# Antibody Mutations at a Nicotinamidase Interface

The target was a nicotinamidase from Helotiales: MASSNFKPALIIVDLQEDFCPPNGSLAVPNGRTIIPTVNKLLTLPFALKIATKDWHPADHISFASNHANKKPYVDFTTIVNPANASETYETRLWPDHCIQNTPGAELVKELEVEKVDKIVEKGMRKE

The starting antibody Fv, numbered sequentially along each chain, was: VH: QVQLVQSGAEVKKPGASVKVSCKASGYSFKRLNLHWVRQAPGQRPEWMGWILGHNGNTKYSQKFQDRVNLTRDTSASTVFMELINLRFEDTAIYYCIRVDWDDPWGQGTLVTVSS VL: EIVLTQSPLSLPVTLGQPASISCRSSQDLLRSNGNTYFNWFQQRPGQSPRRLIYKVSNRDSGVPDRFSGSGSGTDFTLRISRVEAEDIGVYYCMQIHELPLTFGQGTRLEIK

All structures and binding outcomes described here were predicted computationally rather than measured.

## 1. Heavy-chain H35R

With heavy-chain H35R, the antibody was predicted to grip the target worse than its parent, the starting design. The histidine in CDR-H1 had rested against target N101 and hydrogen-bonded to it. The variant could not be placed reliably, perhaps because the longer, charged arginine fitted poorly there.

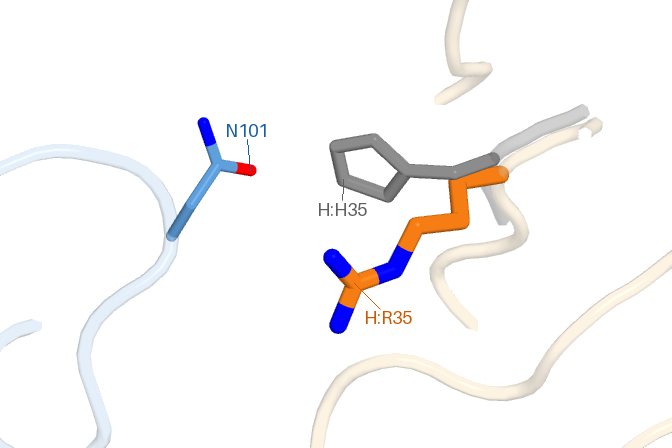
Heavy-chain H35R beside target N101, overlaid on the parent's pose, with the old side chain gray, the new one orange and the target blue. Dashes in these pictures mark polar contacts in a single prediction; the description keeps to bonds found in a majority of the models.

## 2. Heavy-chain H54N

Heavy-chain H54N, within CDR-H2, was predicted to disfavor binding. The histidine had lain against target I119 and E121, hydrogen-bonding to the I119 backbone and to E121. No dependable pose emerged, but asparagine may have been too small to serve both partners.

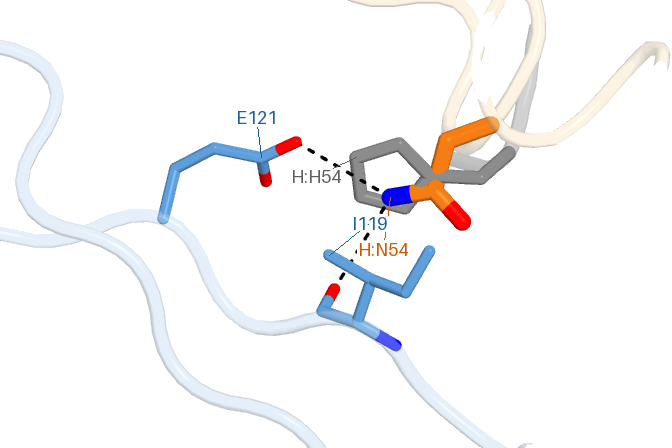
Heavy-chain H54N with target I119 and E121.

## 3. Heavy-chain D100P and light-chain E98Y

When heavy-chain D100P and light-chain E98Y were modeled, the complex was greatly stabilized, and this design became the parent. In CDR-H3, aspartate had only grazed target P103 and E106, whereas proline settled against both, along with N101 and T102. In CDR-L3, tyrosine replaced an unengaged glutamate, meeting target A58 and D59 and hydrogen-bonding to N66. Both mutations added packing and removed negative charge near target acids, so either could have driven the gain.

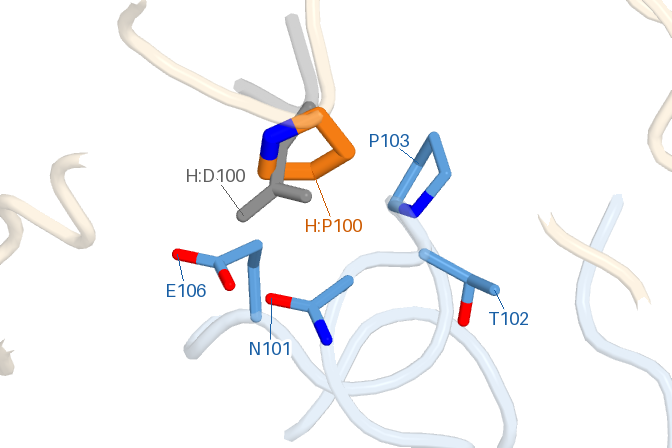
Heavy-chain D100P with target N101, T102, P103 and E106.

## 4. Heavy-chain R31H, N33F and P100Y

All told, the heavy-chain R31H, N33F and P100Y variant was predicted to bind far more weakly. In the parent's CDR-H1, R31 had hydrogen-bonded to the target backbone at L107, V108 and L111, while N33 had touched target W55 and bonded to N101. Histidine probably could not reproduce arginine's network, phenylalanine lacked a hydrogen-bonding group, and tyrosine may have crowded the proline's site. The pose was uncertain, and these effects could not be separated.

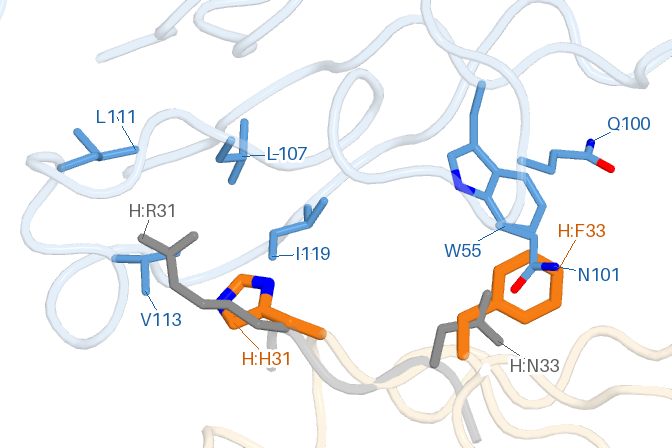
Heavy-chain R31H and N33F with target residues including W55, N101, L107 and L111.

## 5. Light-chain R31L, N33D and I96A

With light-chain R31L, N33D and I96A, the predicted grip was far worse, and no reliable pose remained. In CDR-L1, R31 had formed a salt bridge with target D96, and N33 had hydrogen-bonded to that residue's backbone. Removing a positive charge and adding a negative one beside this acid plausibly caused repulsion. I96, in CDR-L3, had only brushed target N101.

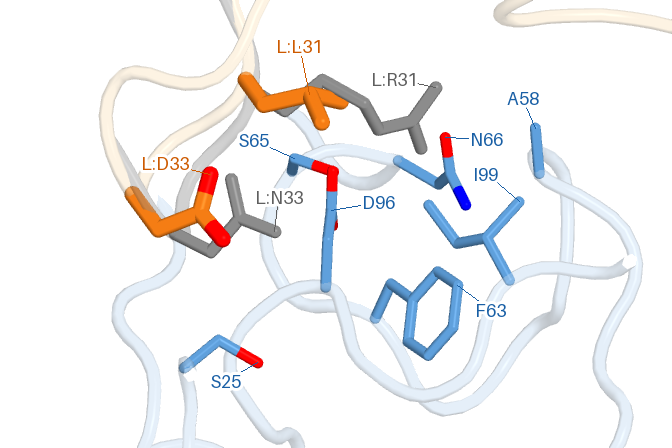
Light-chain R31L and N33D with target residues including S25, A58, D96 and I99.

## 6. Heavy-chain N55Y

Heavy-chain N55Y, within CDR-H2, was computed to disfavor binding strongly. Asparagine had hydrogen-bonded to target E121. The variant's placement was unresolved, but the loss suggested that a bulky ring could not stand in for a compact amide here.

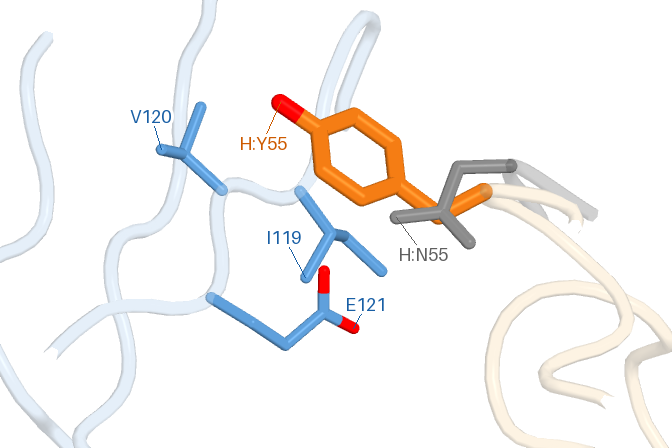
Heavy-chain N55Y with target I119, V120 and E121.

## 7. Light-chain H97Y

When light-chain H97Y was modeled, the complex was destabilized. The CDR-L3 histidine had scarcely reached target A58, whereas tyrosine packed against A58 and I99 and hydrogen-bonded to D96 and the A58 backbone. However, light-chain R31 lost its packing with target A58 and I99, despite gaining a bond to N66, and light-chain S32 lost a backbone bond to target D96. Tyrosine apparently competed with its own neighbors.

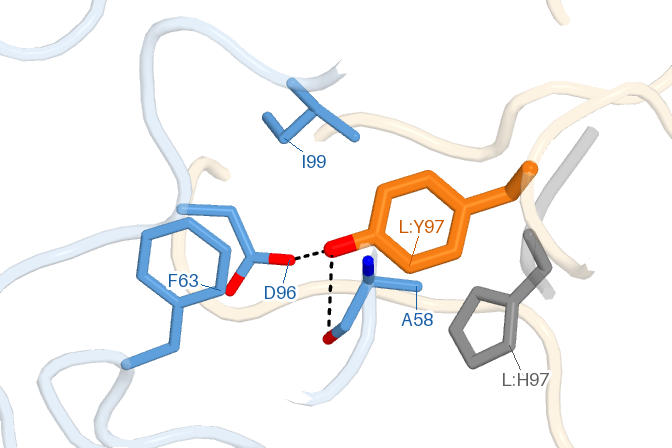
Light-chain H97Y with target A58, F63, D96 and I99.

## 8. Heavy-chain W101Q and light-chain N33F and N58D

Overall, the variant combining heavy-chain W101Q with light-chain N33F and N58D was predicted to bind more strongly, and it became the parent. Light-chain N33 had sat against target S25 and D96. Phenylalanine instead reached target A64, K71 and P72, whose aliphatic portions could suit a ring, while its backbone bonded to S65 and D96. In CDR-H3, glutamine exchanged tryptophan's packing against target E17, P103 and E106 for a hydrogen bond to E106. Light-chain position 58, in CDR-L2, remained unengaged. No mutation's contribution was isolated.

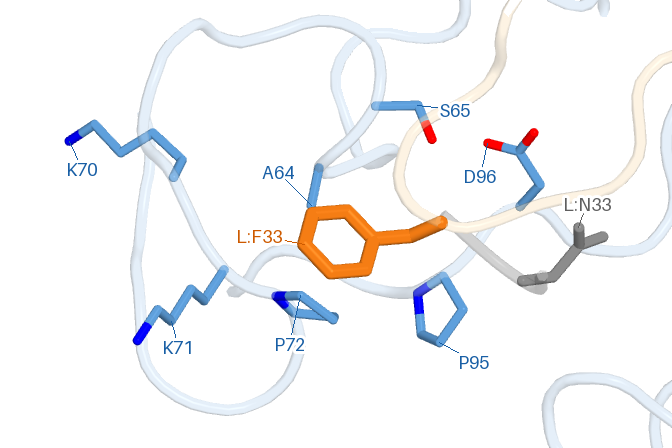
Light-chain N33F with target residues including A64, S65, K71, P72 and D96.

## 9. Light-chain R31M, S32E and F33M

With light-chain R31M, S32E and F33M, the antibody was expected to grip the target less well. M31 touched target D96 but lacked arginine's salt bridge and its hydrogen bonds to A58 and N66. Light-chain E32 merely skimmed target K71 and P72, and M33 traded the ring's contacts for target P95. The lost charge pairing and aromatic packing were both plausible causes.

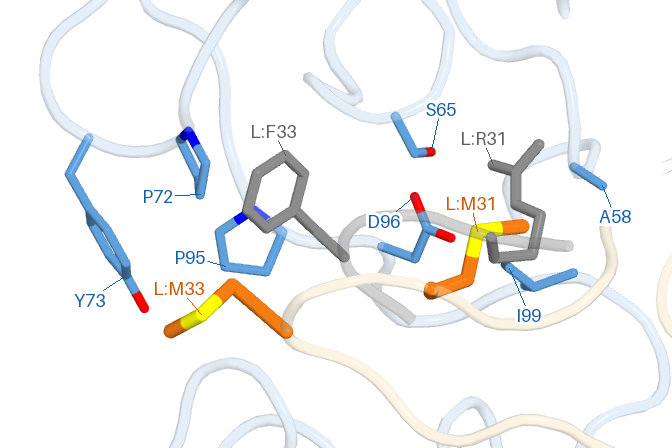
Light-chain F33M and R31M with target residues including A58, P72, P95 and D96.

## 10. Heavy-chain S28T and K30R and light-chain F33W

Heavy-chain S28T and K30R with light-chain F33W, within CDR-H1 and CDR-L1, were predicted to disfavor binding. Threonine lost serine's hydrogen bond to target E114, and arginine bonded to the target backbone at V113, V116 and D117 instead of E114 and V116. Tryptophan kept phenylalanine's contacts and added a bond to the target K70 backbone. Meanwhile, heavy-chain V99 and P100 lost packing with target N101 and E106, respectively, so the losses may have outweighed the additions.

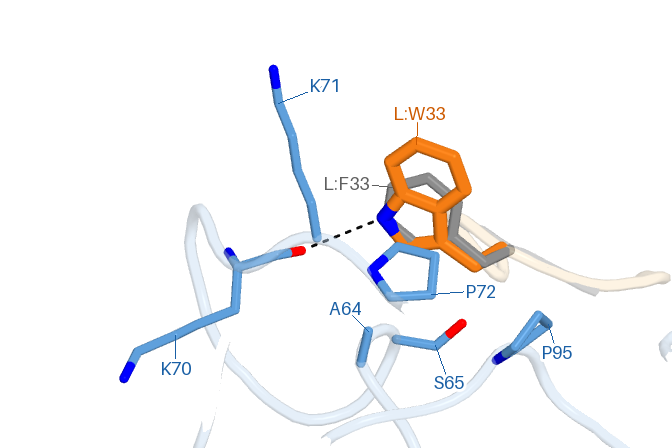
Light-chain F33W with target A64, S65, K70, K71, P72 and P95.

## 11. Light-chain L101P

When light-chain L101P was modeled, the complex was stabilized, and the mutation was carried forward. Neither residue at this CDR-L3 position contacted the target consistently, so direct contacts did not explain the gain. Light-chain I96 gained packing with target N101, while light-chain Y37 lost it with target P103. Proline may have acted by constraining the loop.

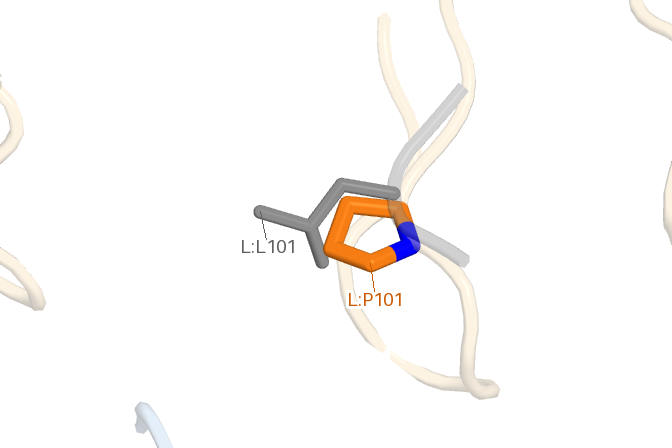
Light-chain L101P, with no target residue near enough to draw.

## 12. Heavy-chain S28N and P100M and light-chain G34K

Altogether, the variant with heavy-chain S28N and P100M and light-chain G34K was predicted to bind far more weakly, and its pose was unreliable. Serine had bonded to target E114, proline had fitted against T102, P103 and E106, and glycine had lightly touched S65 and D96. Replacing proline and glycine may also have altered the shapes of their loops.

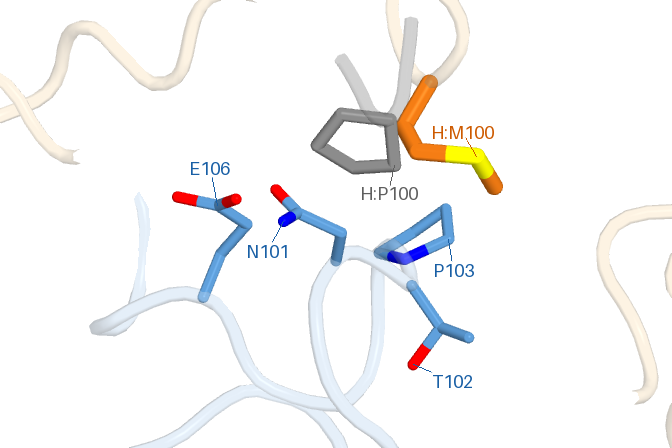
Heavy-chain P100M with target N101, T102, P103 and E106.

## 13. Light-chain F33L, G34K and I96Q

With light-chain F33L, G34K and I96Q, the modeled grip was much worse. Leucine retained none of phenylalanine's packing or backbone bonds. Lysine reached target N23, and glutamine exchanged packing against N101 for a bond to its backbone. Heavy-chain N33 and light-chain R31 also lost their bonds to target N101 and A58, respectively, suggesting a wider disturbance.

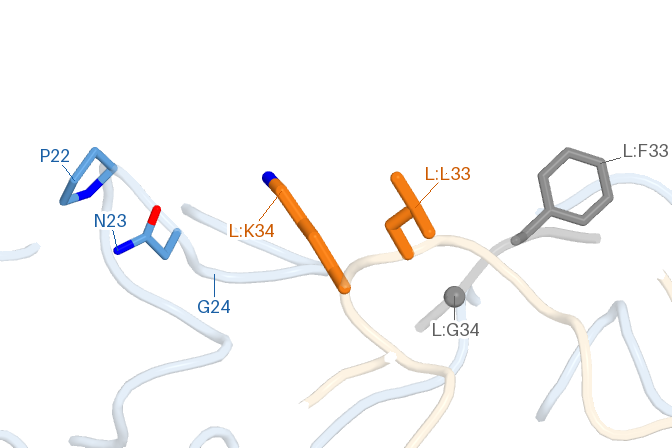
Light-chain F33L and G34K with target P22, N23 and G24, the parent overlaid on the new pose.

## 14. Heavy-chain S28R

Heavy-chain S28R, within CDR-H1, was predicted to disfavor binding. Arginine replaced serine's hydrogen bond to target E114 with a salt bridge and leaned against V113. Yet target N101 lost its bond with heavy-chain N33 and its packing with light-chain I96, which may have cost more than the new charge pair returned.

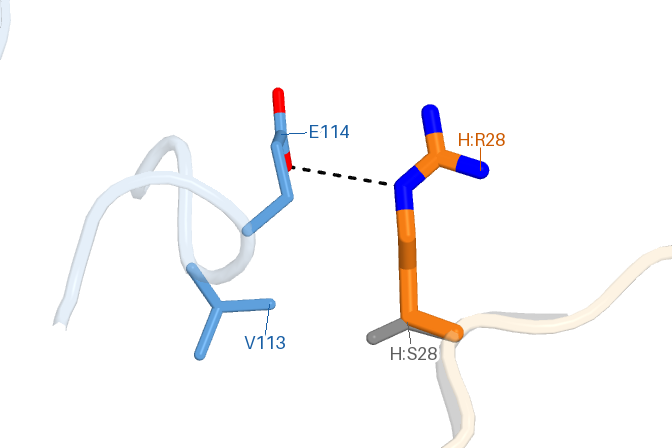
Heavy-chain S28R with target V113 and E114.

## What the predictions favored

The best design carried heavy-chain D100P and W101Q and light-chain N33F, N58D, E98Y and L101P, and was predicted to bind far better than the starting antibody.

Its sequence was: VH: QVQLVQSGAEVKKPGASVKVSCKASGYSFKRLNLHWVRQAPGQRPEWMGWILGHNGNTKYSQKFQDRVNLTRDTSASTVFMELINLRFEDTAIYYCIRVPQDDPWGQGTLVTVSS VL: EIVLTQSPLSLPVTLGQPASISCRSSQDLLRSFGNTYFNWFQQRPGQSPRRLIYKVSDRDSGVPDRFSGSGSGTDFTLRISRVEAEDIGVYYCMQIHYLPPTFGQGTRLEIK

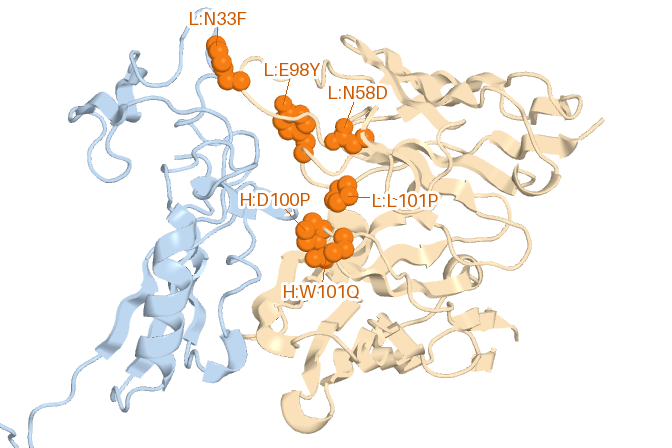
The final complex, with the target pale blue, the antibody pale orange and the mutated side chains as orange spheres.

On the heavy chain, the predictions favored polar N33 and H35 around target N101, with a compact, uncharged proline at position 100 against target T102, P103 and E106. They also favored a small hydroxyl side chain at position 28 for target E114, long hydrogen-bond donors at K30 and R31 for the target backbone, and polar H54 and N55 for target E121.

On the light chain, they favored positively charged R31 beside target D96, phenylalanine at position 33 against target A64, K71, P72 and P95, tyrosine at position 98 against target A58, and proline at position 101. Many of these preferences rested on mutations tested only in combination.

The predictions argued against enlarging heavy-chain H35 or N55, shrinking heavy-chain H54, placing acids near target D96 or E106, and replacing light-chain G34 with lysine. New contacts, even a salt bridge, did not improve predicted binding when they were offset by losses around target N101 or D96.